An alanine on a helix of the bacterial antibiotic biosynthesis monooxygenase sits at the heart of this site, its methyl group surrounded by aromatic rings from the starting nanobody. The structures and binding outcomes that follow are all computer predictions, not measurements.

Target sequence: MSQIAIIVEFQLEPGKQAQFEKLIRAHAERSLKEEKGCLRFEVLQAIDSDGSLIADCIWLTELYESAEAVKEHEDSPRMPILGEAIGSLVANKRLIKAAII

Starting nanobody: EVQLVESGGGLVQAGGSLRLSCVASGIDLDDDYMAWYRQPPGNERDWVATIEGSDTDYADSVKGRFTVSRDNAKNTLYLQMNSLEPEDTATYYCWDYEEMIWGQGTLVTVSS

Co-folded model of the target and the binder:
């Protein structure tokens, strides 16, 4: 049974990072506290190779103990609610799901 | 049980004003992060305004026309909407960031 990593890159609408951070940090804290299968959930400010901040670009890195843990996370009643709150803040999203080898 | 109940919506002519209320129960709104969102017919919910303590922020489309405020004694969040335009027609929702909950919404219709 493989652990599953999820990596999400968010490109945010201009001027929306403060609102997005408030939402996503609360979501991260709840996931870690309430979902025993959520092993890591980090909210990251994108930086370039020189260490300078890349504005309006936030990454998530998540680790789940199994595919079942990911499904429990994805099926949470809070996920569509979060989706409604962030939808107009996000210009683009890329999600990668990968098994730990 | 935490609940948010919006009210004050209705039909108003362009150029008019409305004040929306969001009454909270089961939670003290004191310093919570709160927001107003709106959902135009057939569209996704759009962020309108946020308040944290005394700090406020607004979407560009409403800046200068809308004011978010709260009355902690009444546990109520307000949205004062002035110079209303037909594009402001939407169901307006109160949002609590920490509880991650919506109210049921209150409909605002702005006629041209």
């Amino acid at each position: 049974m493989s652990q599953i990593a999820i990596i999400v890159e968010f490109q945010l609408e201009p001027g929306k990072q403060a609102q997005f951070e408030k939402l996503i940090r609360a979501h991260a804290e709840r996931s870690l506290k309430e979902e025993k299968g959520c092993l890591r959930f980090e909210v990251l400010q994108a930086i370039d190779s020189d260490g300078s901040l890349i504005a309006d670009c936030i990454w998530l890195t998540e680790l789940y103990e199994s595919a079942e843990a990911v499904k429990e996370h994805e099926d949470s009643p809070r996920m569509p609610i979060l989706g409604e709150a962030i939808g107009s803040l996000v210009a683009n999203k890329r999600l990668i799901k990968a098994a730990i080898i | 049980e935490v609940q948010l109940v919006e009210s004050g919506g209705g039909l108003v002519q362009a150029g008019g004003s409305l004040r929306l209320s969001c009454v909270a129960s089961g939670i003290d709104l004191d310093d919570d992060y709160m927001a107003w969102y709106r959902q135009p017919p057939g569209n996704e919910r759009d962020w309108v305004a946020t308040i944290e303590g005394s700090d406020t922020d607004y979407a560009d489309s409403v800046k200068g026309r809308f004011t978010v405020s709260r009355d902690n004694a009444k546990n109520t969040l307000y949205l004062q909407m002035n110079s209303l335009e037909p594009e402001d027609t939407a169901t307006y929702y109160c949002w609590d960031y920490e509880e991650m909950i919506w109210g049921q919404g209150t409909l605002v219709t702005v006629s041209s």

Numbering runs sequentially along each chain and follows no antibody scheme. The alanine is target A85, and the rings are binder Y37 and W102 from the framework and W95 from CDR3. Nearby, binder R45 forms a salt bridge with target E84, while the CDRs reach a second helical stretch of the target carrying Q19, K22, L23 and R30. Each variant is made from and compared with the best design so far, the reference.

D57Y, in CDR2, ranks worse than the starting design. The aspartate hydrogen bonds to target Q19, and with tyrosine there the nanobody has no reliably predicted position. A large ring is probably a poor substitute for a short polar group.

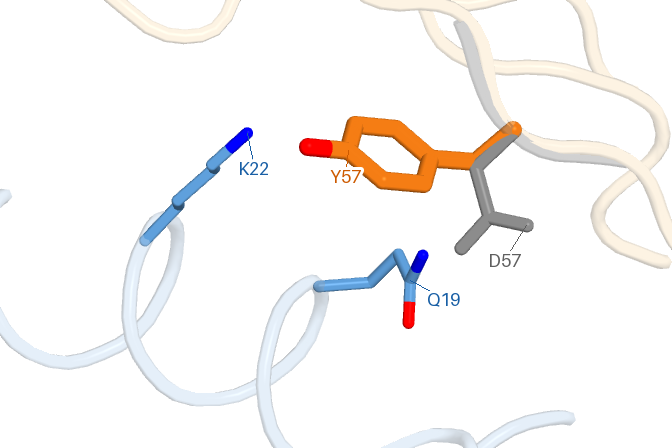
D57Y is laid onto the earlier design's pose near target Q19 and K22, with the old side chain gray, the new one orange and target residues blue. Dashes in these pictures mark polar contacts in a single prediction; some don't hold up in repeat predictions, and the text doesn't count them.

The CDR3 pair Y97E/M100Y is expected to give a weaker binder. In the reference, Y97 lies against target K22 and L23, and M100 against target L82. The variant's placement is uncertain. A charge beside leucine could be costly, as could a rigid ring in place of flexible methionine, but the two effects cannot be separated.

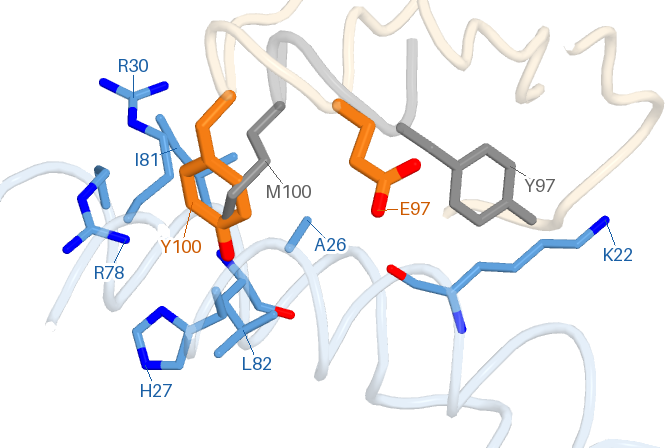
Y97E/M100Y is shown with target K22, A26, H27, R30, R78, I81 and L82.

With D57L, the design ranks worse. Leucine is close to aspartate in shape but cannot hydrogen bond to target Q19, and no dependable pose emerges. Taken with the tyrosine result, this suggests that the carboxylate itself is useful.

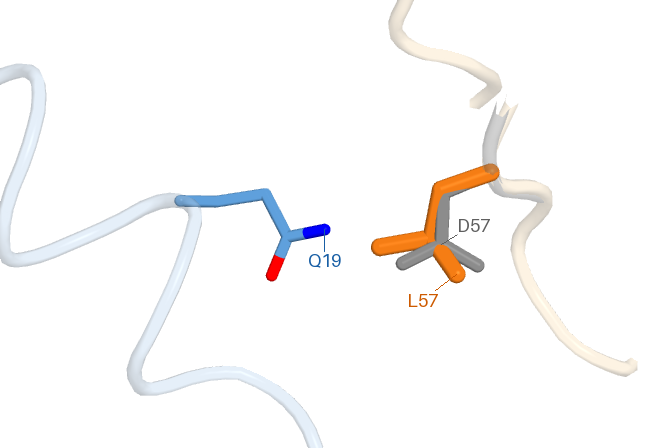
D57L is laid onto the earlier design's pose beside target Q19.

W95Y/Y97L, also in CDR3, ranks far better and becomes the reference. Both smaller side chains keep their predecessors' partners: Y95 rests on target L23, I81 and A85, and L97 on target K22 and L23. Around them, binder T50 gains a hydrogen bond to target Q19 and binder M100 reaches target R78. Binder E52 loses its salt bridge to target K22, and binder W102 its hydrogen bond to target E84. Less bulk may let the nanobody settle more comfortably across the helices, though neither mutation can take the credit alone.

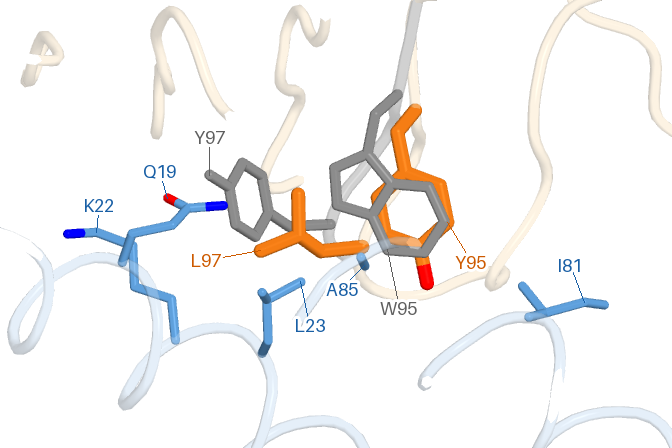
W95Y/Y97L is shown with target Q19, K22, L23, I81 and A85.

Y95M ranks worse than this new reference. Methionine still meets target L23 and A85 but loses I81. Binder M100 shifts from target R78 to I81, binder W47 picks up target K16, and the E52 salt bridge returns. These gains apparently do not replace a flat ring spanning both helices.

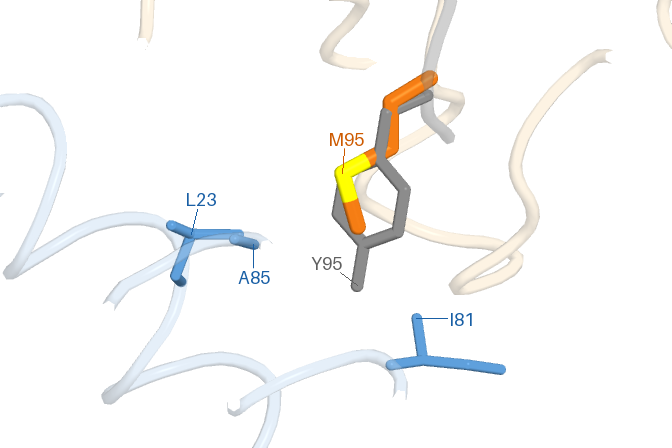
Y95M is shown against target L23, I81 and A85.

The variant Y95N/L97P is expected to be a far weaker binder. It cannot be placed with confidence, so any explanation rests on chemistry. Asparagine offers little to the nonpolar patch of target L23, I81 and A85, and proline may distort the CDR3 backbone.

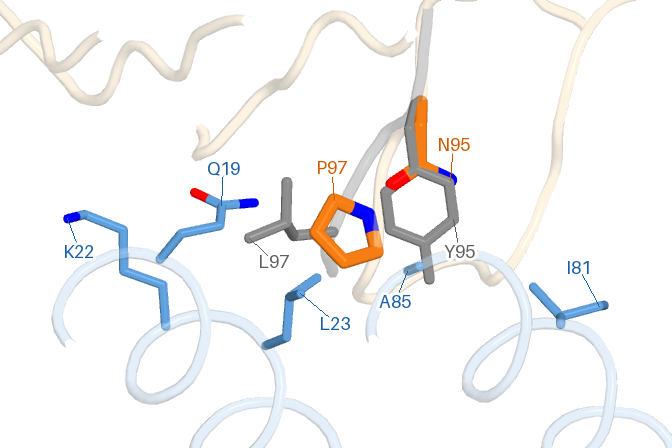
Y95N/L97P is laid onto the earlier design's pose among target Q19, K22, L23, I81 and A85.

Combining CDR1 and CDR3 mutations in Y33W/L97F gives a design that ranks far worse. Binder Y33 and L97 both lean on target K22, and both are enlarged here. Crowding around that lysine is plausible, but there is no trustworthy pose to confirm it.

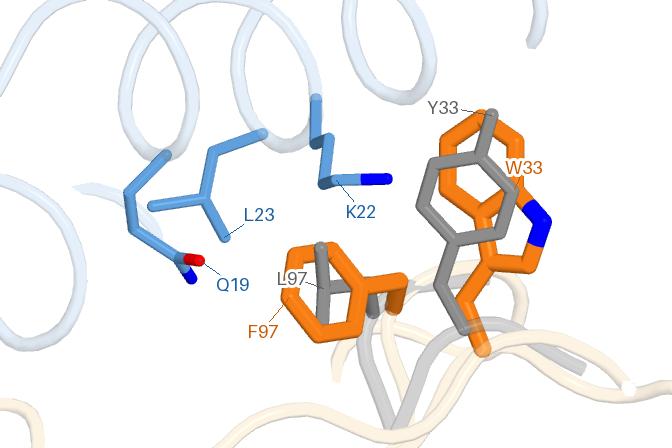
Y33W/L97F is shown with target Q19, K22 and L23.

Y33F on its own ranks far worse. Only a hydroxyl is removed, and the ring still lies against target K22. The contacts do not explain so large a drop.

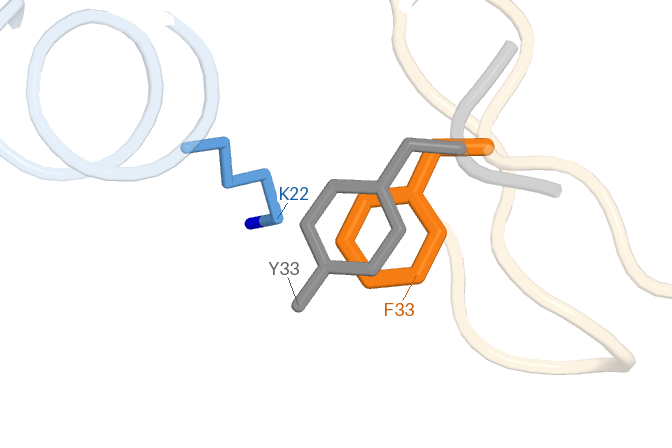
Y33F is shown beside target K22.

For Y95L, the expectation is a weaker binder. Leucine only grazes target L23, I81 and A85, and binder Y33 comes away from target K22. Binder E52 and W102 recover their polar contacts and M100 gains target I81, without making up the difference. Hydrophobicity alone seems insufficient at position 95, where the side chain also needs reach.

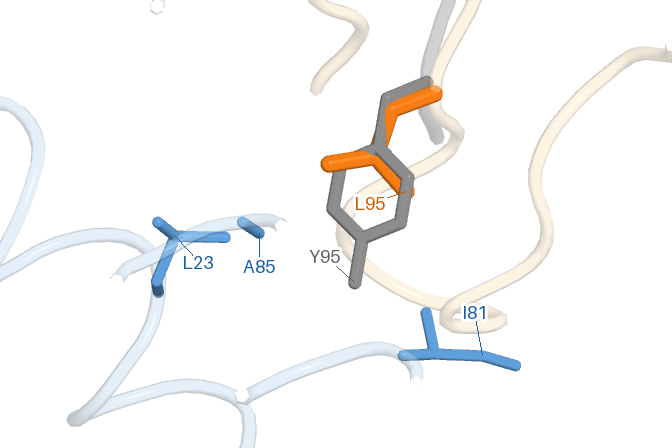
Y95L is shown against target L23, I81 and A85.

Y95E ranks far worse. The model finds no convincing arrangement for this complex. In the reference pose, the carboxylate would face target L23, I81 and A85, probably shedding water with no opposite charge to compensate.

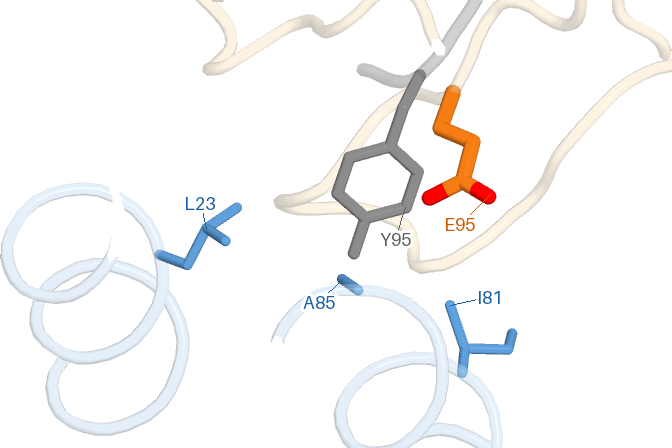
Y95E is shown with target L23, I81 and A85.

E52D/L97F is expected to be a much weaker binder. Binder E52, in CDR2, has no persistent target contact in the reference, and the variant's pose is unresolved. Suspicion falls on F97, now present in two poor variants, but it is accompanied by another mutation in both.

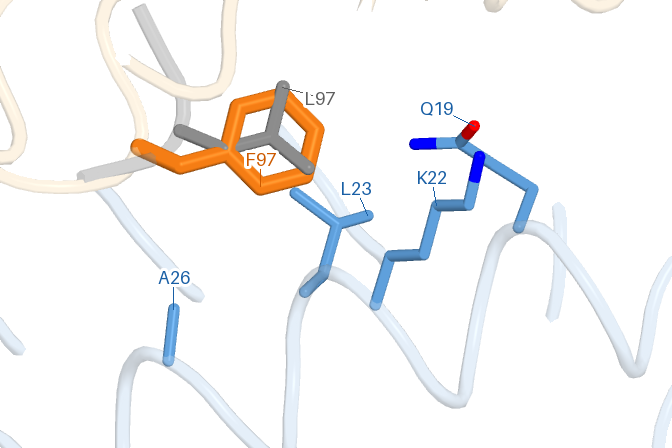
The L97F mutation is shown with target Q19, K22, L23 and A26.

Removing a side chain with D57G makes the design rank far worse. In this reference, D57 only brushes target A18 and K22, so direct contacts hardly account for the loss of a reliable pose. Glycine may loosen CDR2, or the negative charge may matter near the lysine, which would also fit the tyrosine and leucine results.

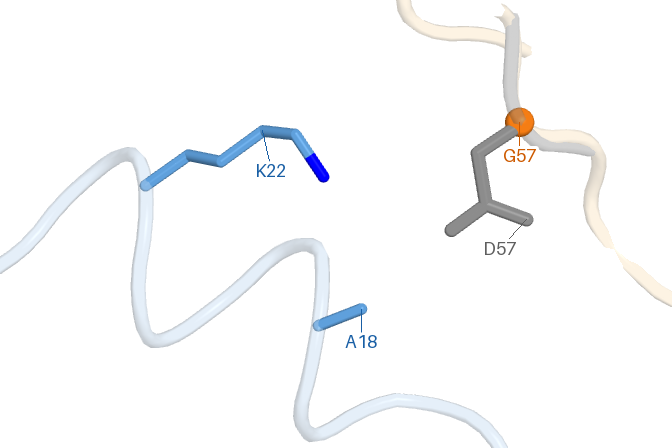
D57G is shown near target A18 and K22.

T50S, in CDR2, ranks better and is carried forward. Serine keeps the hydrogen bond to target Q19 while giving up threonine's contact with target K22. Binder Y33 now also hydrogen bonds to Q19, binder E52 regains its salt bridge to K22, and binder L97 extends to target A26. In exchange, binder Y95 leaves target L23, and hydrogen bonds are lost from binder D46 to target S88 and from the binder E99 backbone to target R30. Dropping the methyl group may give neighboring side chains room to arrange around Q19 and K22.

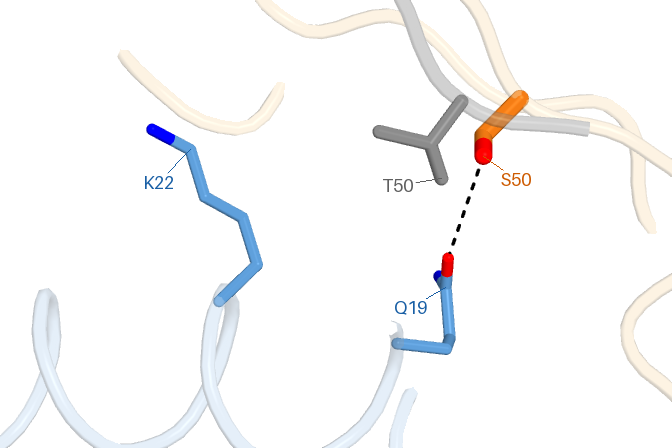
T50S is shown with target Q19 and K22.

Y33F, made now on the S50 background, is expected to be a stronger binder and becomes the reference. The ring stays against target Q19 and K22 but loses its hydrogen bond to Q19, while binder D46 recovers its bond to target S88. The same mutation ranks far worse alongside T50, so its effect depends on position 50. Perhaps serine serves Q19 well enough to make the tyrosine hydroxyl dispensable, although the contacts do not settle this.

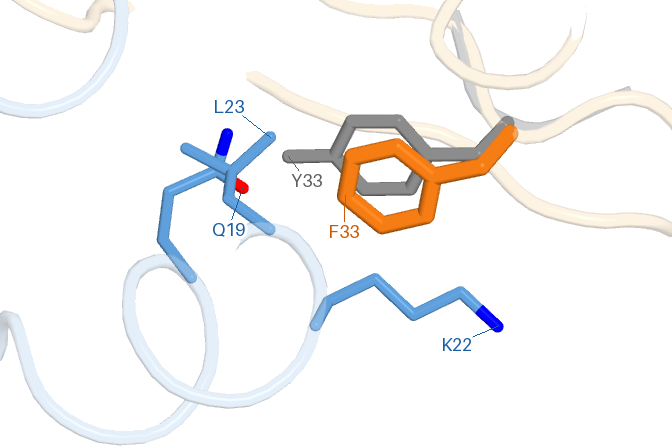
Y33F is shown with target Q19, K22 and L23.

The pair F33W/E52Q ranks far worse. Tryptophan touches target K22 and L23 but no longer covers Q19, and glutamine reduces the salt bridge with K22 to a hydrogen bond. Either the displaced ring or the lost charge could be responsible.

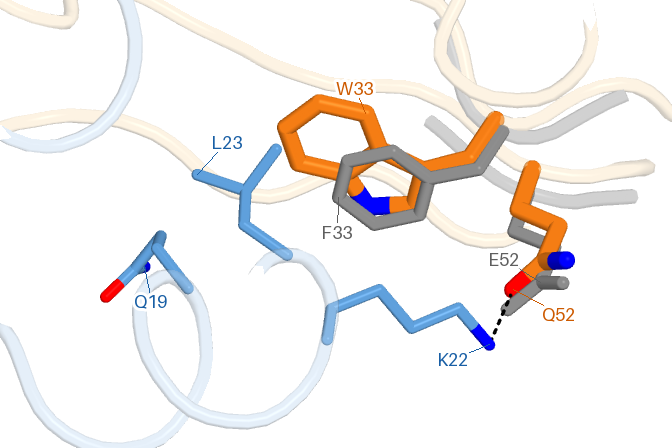
F33W/E52Q is shown with target Q19, K22 and L23.

With M100L, a far weaker binder is expected. The reference methionine nestles among target R30, R78, I81 and L82, whereas the leucine variant has no well-defined pose. A slender, flexible chain can probably thread between these residues in a way that a shorter, branched one cannot.

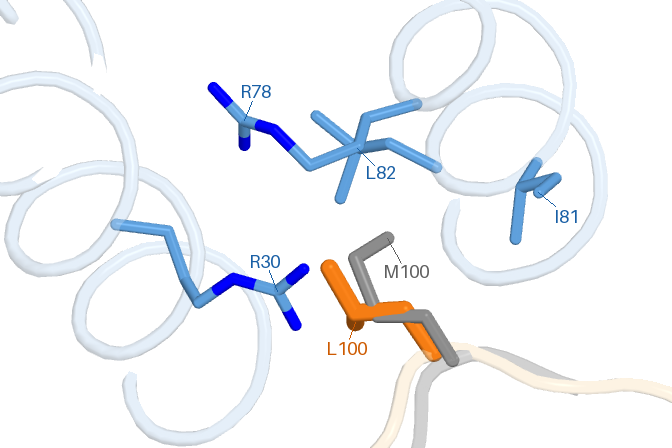
M100L is shown among target R30, R78, I81 and L82.

L97Y/M100F ranks far worse. It does make new contacts: Y97 hydrogen bonds to target Q19, and F100 reaches target A26 and H27, though it loses I81. Binder Y95 regains target L23, and binder W102 bonds to the backbone of target I81. However, binder F33 and Y37 lose their contacts with Q19, and binder D46 its bond to target S88. The larger rings seem to gain their interactions at the expense of the surrounding fit.

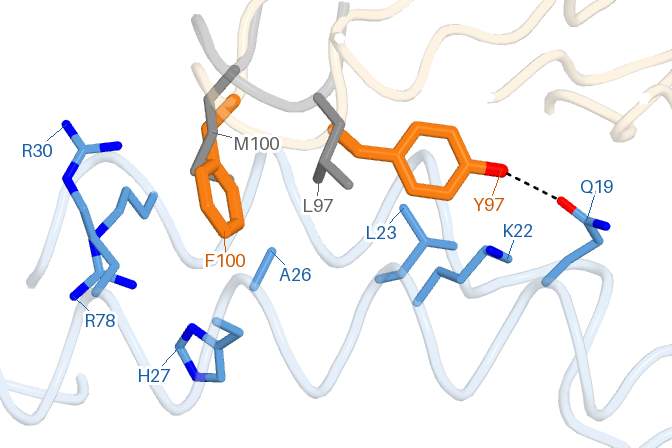
L97Y/M100F is shown with target Q19, K22, L23, A26, H27, R30 and R78.

The best design overall carries Y33F/T50S/W95Y/Y97L. It ranks far better than the start, and its interface is predicted with confidence.

Final nanobody: EVQLVESGGGLVQAGGSLRLSCVASGIDLDDDFMAWYRQPPGNERDWVASIEGSDTDYADSVKGRFTVSRDNAKNTLYLQMNSLEPEDTATYYCYDLEEMIWGQGTLVTVSS

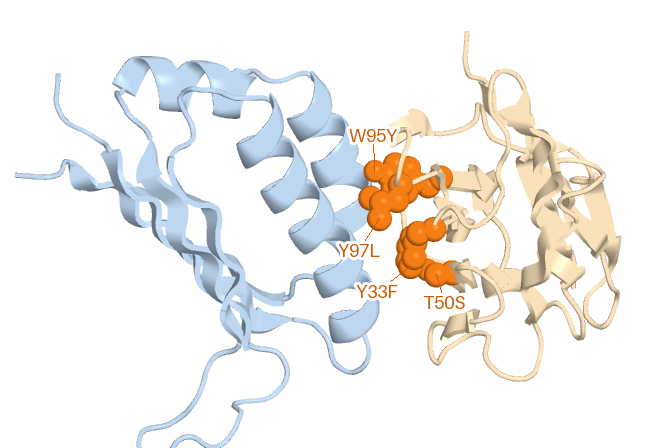
The whole final complex is shown with the target pale blue, the binder pale orange and the side chains that differ from the start as orange spheres.

The predictions favor a binder that covers this target's nonpolar helical surface with carefully sized CDR3 side chains: tyrosine at 95 over target I81 and A85, leucine at 97 against target K22, L23 and A26, and methionine at 100 among target R30, R78, I81 and L82. Target Q19 takes hydrogen bonds from binder Y37, W47 and S50, and target K22 pairs with binder E52. Phenylalanine at binder position 33 covers both, but is preferred to tyrosine only with serine at 50. The framework, never varied here, holds target E84, A85 and S88 through Y37, E44, R45, D46 and W102.

The predictions disfavor a nonaromatic residue at binder position 95, leucine at 100, and each tested replacement of D57. Tryptophan at 33 and rings at 97 or 100 also look best avoided, though that evidence comes only from paired mutations.